The target was an HPr family phosphocarrier protein from a Eubacteriaceae bacterium.

Target sequence: MIQQKTRVGVEGGLHGKVASALVELASKCKSEIHIQKEHATINAKSIIGVMILNVKEGDEVLVQIDGIDEAKAMSSILSLLSGEDEVN

Starting antibody Fv, numbered sequentially along each chain: VH: QVQLQQPGAELVKPGTSMKLSCKASGYEFTFENMHWVKQRPGQGLEWIGMIRPLLDSAKYNENFKSKATLTVDKSSSTAYMQFSSLTSEDSAVYYCVRPGVDYTGGRSRVYYWGQGTTLTVSS VL: DIVLTQSPASLAVSLGQRATISCRASESVTSGSNSFLHWYQQKPGQPPKLLIFRASNLASGIPVRFSGSGSRTDFTLTINPVEADDVATYYCHQNYKGLRTFGSGTKLEIK

Structure prediction before any mutation:
């Protein structure tokens, strides 16, 4: 299991098209993927969970990934969330 | 093995429009962004823009917004750049580039470049 | 747009000697400890190849005789010792805030 914090840099946060894209990306991964904001943790493969988390541009989230493809999944999830190819 | 396949050369007339292709293989196409870079002889490198396949959304260098449109076809793992109206100033080599992160050696960058398409716009 | 000014435009260096290439940014490309300034090598008929990322980190498969330094607006690529295989054009590149830009290039030759 690996964890990493990131600041969400996508316009509009994790809503609409971005939320759907995150669920699509997460669902193609074999690993379990969770996103935590403050006290709430949700399954990134659930559109309802992602939307309920109410993540806005500029918010900091913790990405938690556990599985055989966790390293590759982390790279792709962070790229989507940050809106950048380069991740801190 | 990641590969980006581009046509070697294209010859077109001024005032036409055309679409350059970049076919990706060796990775999940929707997992990574695709960039386009222009290189004119003696003029160096210019970043055109980037498209995110999952979002079907692109960012552009302001100098190219009226010239180029970036799209993807997820079913064929192909990125496209379409020109609106070609001039001799568009004659250049065009590269597609997929940046990424190599976790095997830490957070080092791994860049996959196409071989480039030499576009010649000639009347 | 952040303008990257490279100097010199061309450089001739003897085999085994040191080559130094400068890149100056029109505004800072550094945030915290990270400088978003990168160096590429390009040989004729080939796409650019990444040498150095984030100012000082050696890209995978690149010999240790290439090194980078600098921060904020002033950056340096160093090749020491210079070998025959190093004949190429070298570009700096930045991807800090907004649009990505490249330097005008420095052509390295063996004298």
């Amino acid at each position: 299991m690996i964890q990493q914090k990131t600041r969400v840099g996508v316009e509009g946060g994790l809503h609409g098209k971005v939320a759907s894209a995150l669920v699509e990306l997460a669902s193609k991964c074999k690993s379990e993927i969770h996103i935590q904001k403050e006290h709430a943790t949700i399954n990134a493969k659930s559109i309802i969970g992602v939307m309920i988390l109410n993540v806005k541009e500029g918010d900091e989230v913790l990405v938690q990934i556990d599985g055989i493809d966790e390293a590759k999944a982390m790279s792709s999830i962070l790229s989507l969330l940050s809106g950048e190819d380069e991740v801190n | 093995q990641v590969q980006l396949q581009q046509p070697g050369a294209e010859l077109v007339k001024p005032g036409t429009s055309m679409k350059l292709s970049c076919k990706a293989s060796g990775y999940e196409f929707t997992f990574e962004n695709m960039h386009w870079v222009k290189q004119r002889p003696g003029q160096g490198l210019e970043w055109i823009g980037m498209i995110r396949p999952l979002l079907d959304s692109a960012k552009y260098n302001e100098n190219f917004k009226s010239k180029a449109t970036l799209t993807v076809d997820k079913s064929s793992s192909t990125a496209y750049m379409q020109f609106s109206s070609l001039t001799s100033e568009d004659s250049a080599v065009y590269y597609c580039v997929r940046p990424g992160v190599d976790y095997t050696g830490g957070r080092s960058r791994v860049y996959y470049w196409g071989q480039g398409t030499t576009l010649t716009v000639s009347s | 747009d952040i303008v990257l000014t490279q100097s010199p435009a061309s450089l001739a260096v003897s085999l085994g000697q040191r080559a130094t290439i400068s890149c100056r940014a029109s505004e800072s490309v550094t945030s915290g400890s990270n400088s978003f300034l990168h160096w590429y090598q390009q040989k004729p008929g080939q796409p650019p190849k990444l040498l150095i990322f984030r100012a000082s980190n050696l890209a995978s498969g690149i010999p240790v005789r290439f090194s980078g330094s600098g921060s904020r607006t002033d950056f340096t690529l160093t090749i020491n010792p210079v070998e025959a295989d190093d004949v190429a054009t070298y570009y700096c590149h930045q991807n800090y805030k907004g649009l990505r830009t490249f330097g005008s290039g420095t052509k390295l030759e063996i004298k």

All structures, and all verdicts on whether a mutation raised, lowered or preserved binding, came from computation rather than measurement.

The first variant, VH V101A, shortened a CDR-H3 residue that only grazed target S75. It was predicted to be neutral, and the starting design remained the reference. The alanine made no lasting contact and the pose shifted, with VH R52 gaining a hydrogen bond to the target L80 backbone while VH R109 lost its salt bridge to target E86.

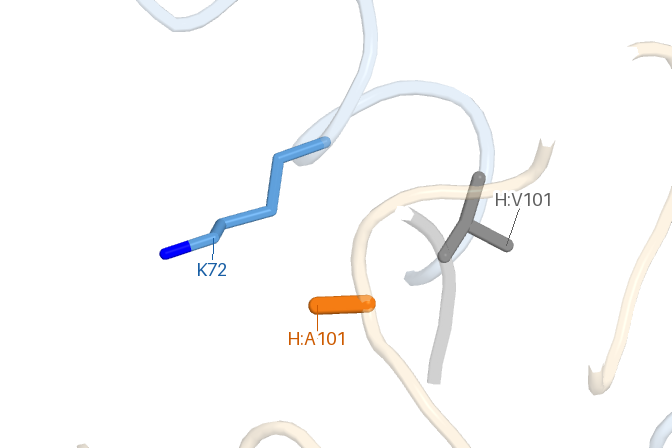
VH V101A near target K72, with the old binder laid onto the new pose; in the close-ups, old side chains are gray, new ones orange and target residues blue. These views use one predicted model apiece and draw its polar contacts as dashes; the text follows the consensus of the predictions, so the two can differ.

VH L55G was combined with VH P99T. In CDR-H2, L55 had packed against target K17, V18, A21 and L80 and hydrogen-bonded to K17 through its backbone; in CDR-H3, P99 had rested on target D85. The pair was predicted to weaken binding greatly, and no reliable pose emerged. Stripping the leucine from a largely nonpolar patch was a plausible cause, although the proline's loss could also have contributed.

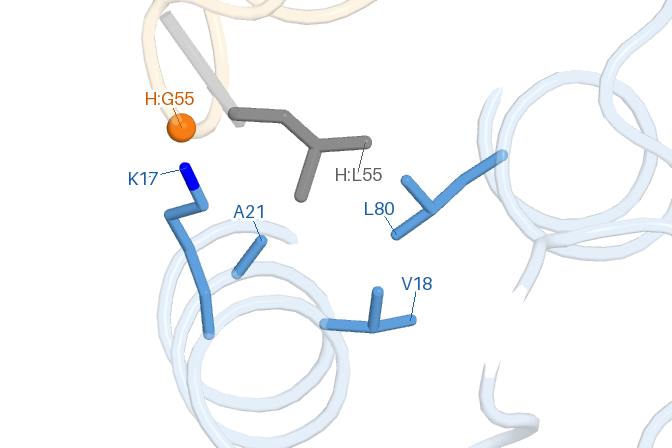
VH L55G laid onto the earlier design's pose, with target K17, V18, A21 and L80.

VH P99R and VH Y103F altered two CDR-H3 residues, the proline against target D85 and a tyrosine against target A71 and S75. Predicted binding was essentially unchanged. The arginine still packed on D85 and hydrogen-bonded to its backbone and to S75, while the phenylalanine kept only A71. Gains and losses may have offset each other, and neither mutation was retained.

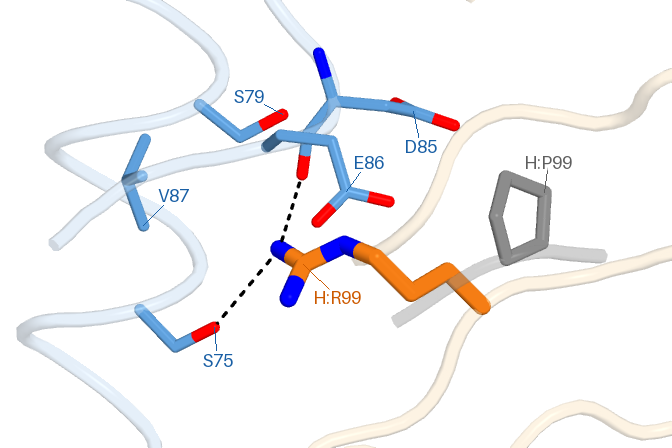
VH P99R with target S75, S79, D85, E86 and V87.

VH S57V replaced a CDR-H2 serine that had no persistent contact with the target. This variant came out ahead in the prediction and became the reference. The valine made no steady contact either, but nearby VH K59 formed a salt bridge with target D85. The benefit was presumably indirect, perhaps through the conformation of the loop.

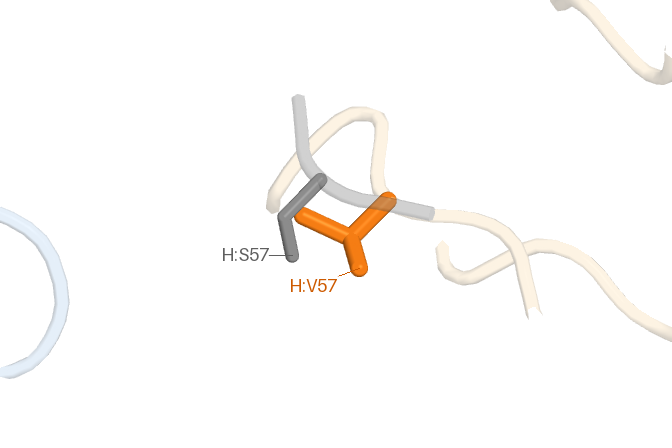
VH S57V, with no target residue near enough to be drawn.

The next variant paired VH E32G with VH L55A. E32, in CDR-H1, had hydrogen-bonded to target S75, and L55 had contacted target K17, A21 and L80. It was expected to be a much weaker binder and could not be placed with confidence. A second failure with a truncated L55 suggested that the patch needed a larger nonpolar group, but glycine also removed a hydrogen bond and may have loosened CDR-H1.

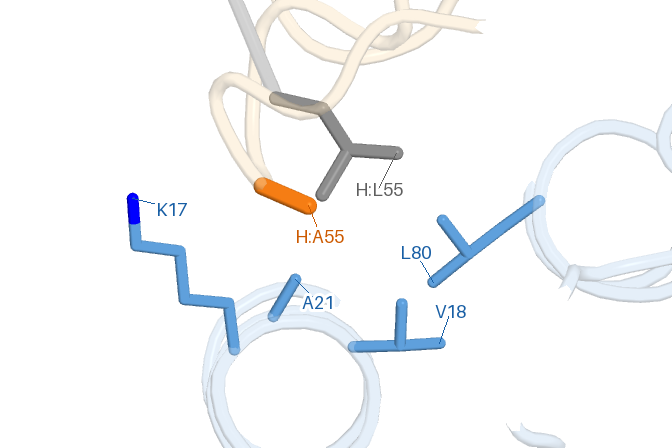
VH L55A with target K17, V18, A21 and L80.

VH F31L and VH Y111L each exchanged an aromatic residue for leucine. F31, in CDR-H1, had lain against target L25, K28, C29, K72 and S76, with a backbone hydrogen bond to S76; Y111, in CDR-H3, had packed on and hydrogen-bonded to target E86. The combination was predicted to be strongly deleterious, leaving no dependable pose. Leucine may have been too small to replace the broad face of F31, though the two effects could not be separated.

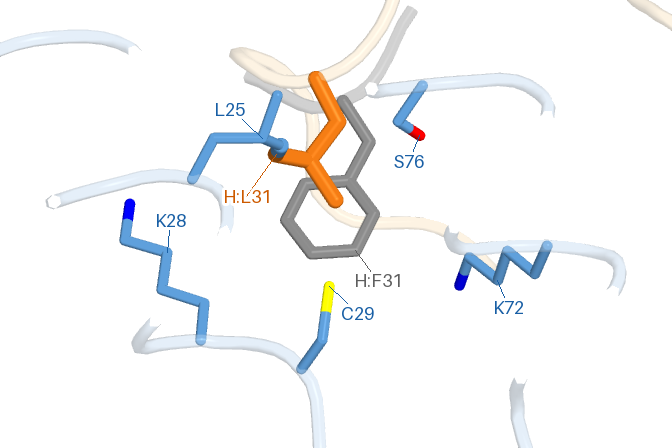
VH F31L with target L25, K28, C29, K72 and S76.

VH F31I changed the same phenylalanine, this time alongside VH R52D. In CDR-H2, R52 had hydrogen-bonded to the backbone of target S79, G83 and E84 and packed on G83. The variant fell far behind in the prediction, again without a trustworthy pose. Aspartate cannot donate hydrogen bonds to backbone carbonyls and would bring negative charge toward an acidic target loop. That mismatch, the loss of the ring, or both could have been responsible.

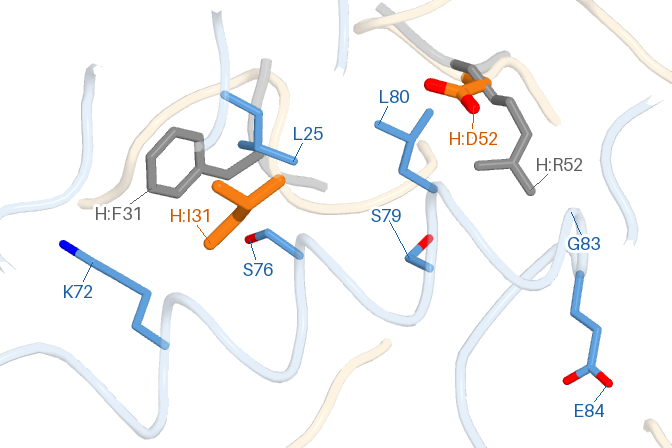
VH F31I and R52D laid onto the earlier design's pose, with target L25, K72, S76, S79, L80, G83 and E84.

VH L54I was introduced with VL G98Q. L54, in CDR-H2, had packed on target A21, E24, L25 and L80, whereas G98, in CDR-L3, had no stable contact. The pair was predicted to strengthen binding and was adopted as the reference. The isoleucine kept all but L80, and the glutamine stayed uninvolved. Elsewhere, the VH V101 backbone bonded to target S75, VH R109 packed on target E86 and VL R54 on target N88, while the VH K59 salt bridge and hydrogen bonds from VH N33 and R52 to the target D85 and E84 backbone disappeared. These scattered changes did not point to either mutation as the cause.

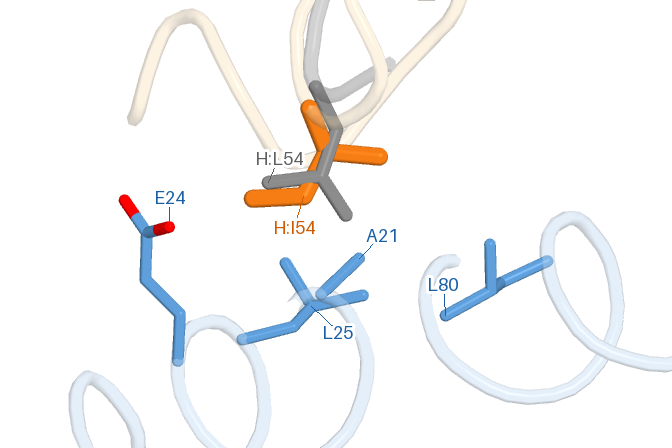
VH L54I with target A21, E24, L25 and L80.

VH H35R and VH K59R replaced a histidine that packed on and hydrogen-bonded to target D85 and a lysine that only brushed target G83. Together they were predicted to be neutral and were not kept. R35 formed salt bridges with target D85 and E86, and R59 remained peripheral. The charge pairing suited the acidic loop, but may have been cancelled by the loss of the VH E32 and V101 bonds to target S75 and of VH Y103 packing on target M74.

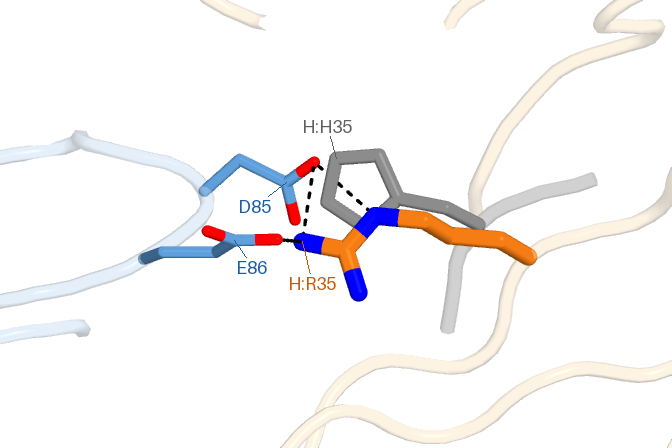
VH H35R with target D85 and E86.

VH E32F was then tested with VH R52D. The glutamate had bonded to target S75, and the arginine to the backbone of target S79 and G83. Binding was predicted to weaken sharply, and no convincing pose was found. Neither replacement could supply the original hydrogen bonds, and aspartate again faced an acidic region, but their individual costs remained unknown.

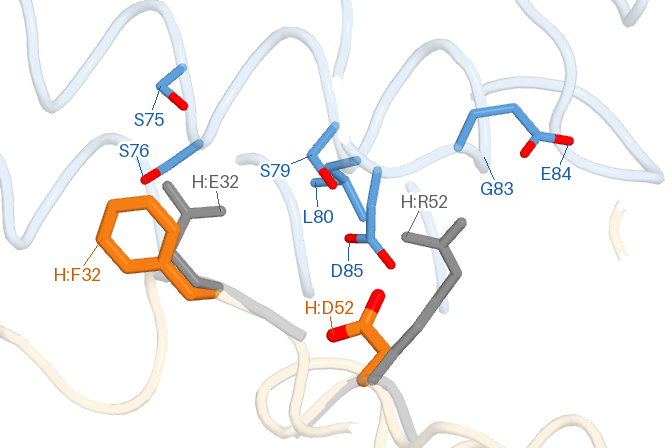
VH R52D and E32F with target S75, S76, S79, L80, G83, E84 and D85.

VH R52N changed only the arginine that reached target S79 and G83. The variant was expected to be a weaker binder. The asparagine merely skimmed target L80, and the VH V101 bond to target S75 was lost, although VL N95 gained packing on target E86. Since even an uncharged hydrogen-bond donor fell short, the position appeared to require reach.

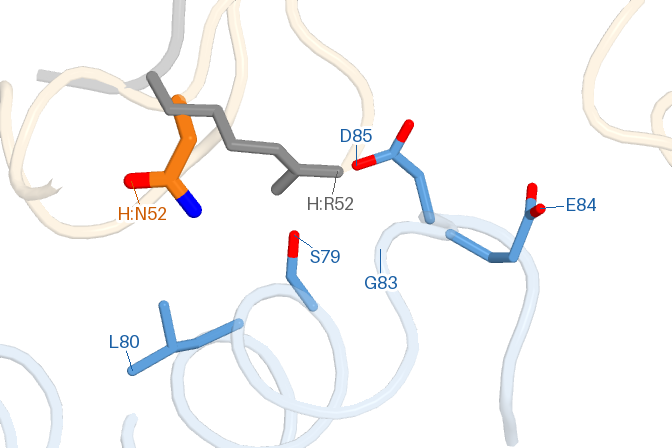
VH R52N with target S79, L80, G83, E84 and D85.

VH R52Y replaced that arginine again, together with VH N33S, which altered a CDR-H1 residue hydrogen-bonded to target S79. The prediction placed this variant level with the reference, which was retained. The tyrosine bonded to the backbone of target S76 and L80 and packed on S79 and L80, while the serine only grazed target D85. VH E28 and T30 lost their hold on target K28, but VH E32, K59 and V101 gained contacts. A long hydrogen-bond donor thus seemed able to stand in for arginine, at least in this pairing.

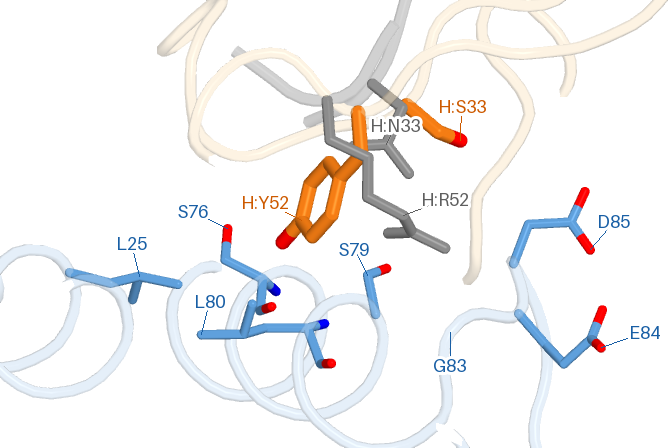
VH R52Y and N33S with target L25, S76, S79, L80, G83, E84 and D85.

VH E28Q and VH T30S modified the CDR-H1 residues that held target K28 by a salt bridge and a hydrogen bond, respectively. These conservative mutations were predicted to be highly deleterious. The serine kept the hydrogen bond, but the glutamine hardly reached K28, and contacts with target S75 and N88 were lost elsewhere. The missing charge was a likely contributor, although the previous variant had lost the same salt bridge at no net predicted cost.

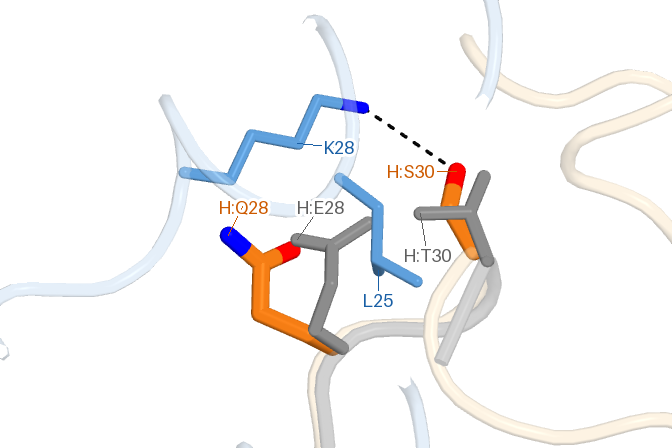
VH T30S and E28Q with target L25 and K28.

VH N33P removed the asparagine bonded to target S79, and VL S35H replaced a CDR-L1 serine with no lasting contact. The variant was expected to be a stronger binder and became the reference. The proline touched target S79 and D85 only lightly, and the histidine made no steady contact. However, VH R52 gained hydrogen bonds to target S79 and the E84 backbone, and VL N34 bonded to target N88. Either mutation may have helped by positioning neighboring residues.

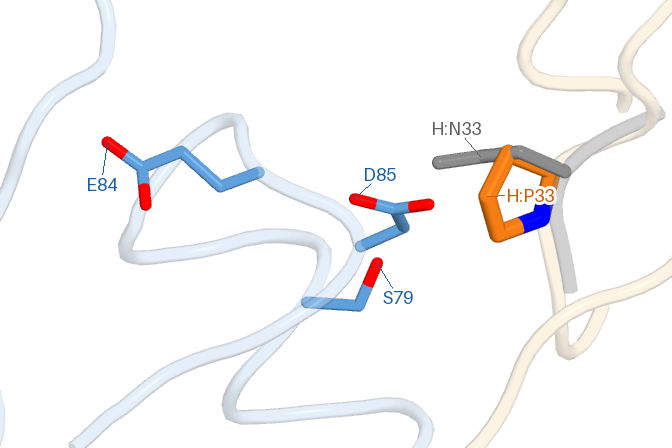
VH N33P with target S79, E84 and D85.

VH V101S and VH T104W followed in CDR-H3, where the V101 backbone had bonded to target S75 and T104 had barely met target A71. The variant came out behind in the prediction. The tryptophan packed widely, on target Q4, A71, M74, S75, L78, V87 and N88, and formed a backbone hydrogen bond with A71, while the serine only brushed S75. The pose shifted, and VH E32, P99 and Y103 lost contacts with target S75, D85 and A71, respectively. The bulky ring may have displaced more useful interactions than it supplied.

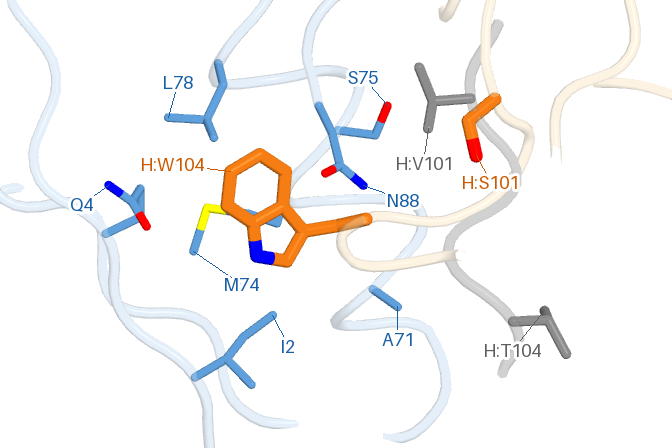
VH T104W and V101S, with the old binder laid onto the new pose, beside target I2, Q4, A71, M74, S75, L78 and N88.

VH Y103R replaced the ring that by then packed on target A71, M74, S75 and L78. It was predicted to weaken binding severely. The arginine found no stable contact, and hydrogen bonds to target S75 and N88 were lost, despite a new salt bridge between VH K74 and target E24. Given the earlier tolerance of phenylalanine, this mostly nonpolar helix face probably favored an aromatic ring over a flexible, charged chain.

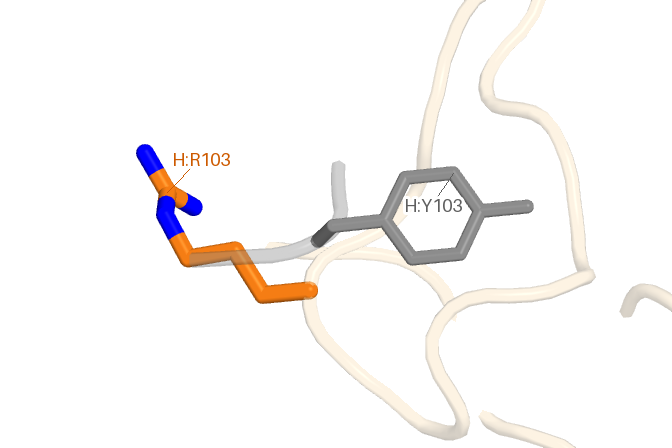
VH Y103R, with the old binder laid onto the new pose and no target residue near enough to be drawn.

VH Y111F removed the hydroxyl from a tyrosine that now only grazed target E86. The mutation was predicted to be neutral and was not carried forward. The phenylalanine made no persistent contact, and the VL N34 bond to target N88 lapsed, suggesting that neither the hydroxyl nor that bond mattered much here.

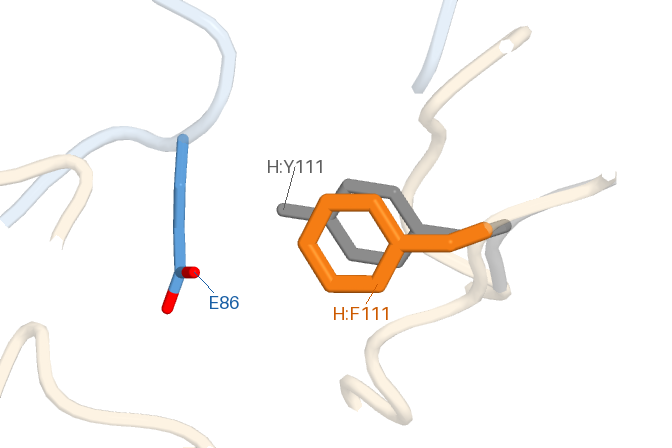
VH Y111F with target E86.

The best design carried VH N33P, L54I and S57V with VL S35H and G98Q. It had a confidently modelled interface and was expected to be a much stronger binder than the starting Fv.

Final sequence: VH: QVQLQQPGAELVKPGTSMKLSCKASGYEFTFEPMHWVKQRPGQGLEWIGMIRPILDVAKYNENFKSKATLTVDKSSSTAYMQFSSLTSEDSAVYYCVRPGVDYTGGRSRVYYWGQGTTLTVSS VL: DIVLTQSPASLAVSLGQRATISCRASESVTSGSNHFLHWYQQKPGQPPKLLIFRASNLASGIPVRFSGSGSRTDFTLTINPVEADDVATYYCHQNYKQLRTFGSGTKLEIK

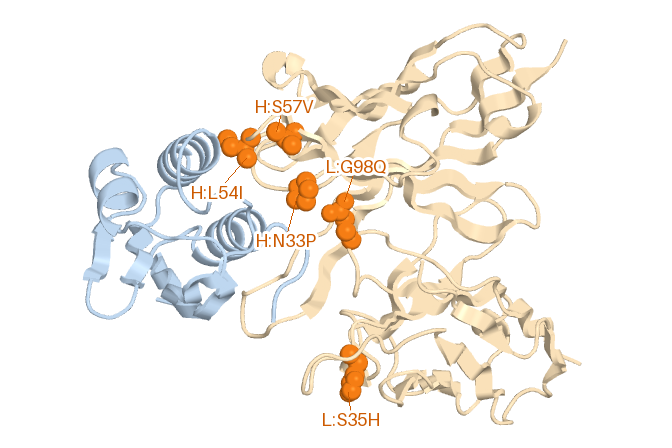
The final complex, with the target in pale blue, the binder in pale orange and side chains that differ from the start as orange spheres.

Overall, the predictions favored nonpolar packing on the target's helices: an aromatic ring at VH 103 against target A71, M74, S75 and L78, phenylalanine at VH 31 against target L25, K28, C29 and S76, and sizeable aliphatic residues at VH 54 and 55 over target K17, V18, A21, L25 and L80. They also favored a long hydrogen-bond donor at VH 52 for the target backbone around S79 to E84, and glutamates at VH 28 and 32 facing target K28 and S75. Target D85 and E86 were met by basic and polar residues, namely VH H35 and R109 and VL N95 and R100, though adding arginines there brought no predicted gain.

The predictions disfavored arginine at VH 103 and a short side chain at VH 52. Shrinking VH 31 or 55, replacing the glutamates and adding bulk at VH 104 also fared poorly, but only paired mutations supported those cautions. The favored variants preserved the main contacts and made conservative or peripheral changes around them.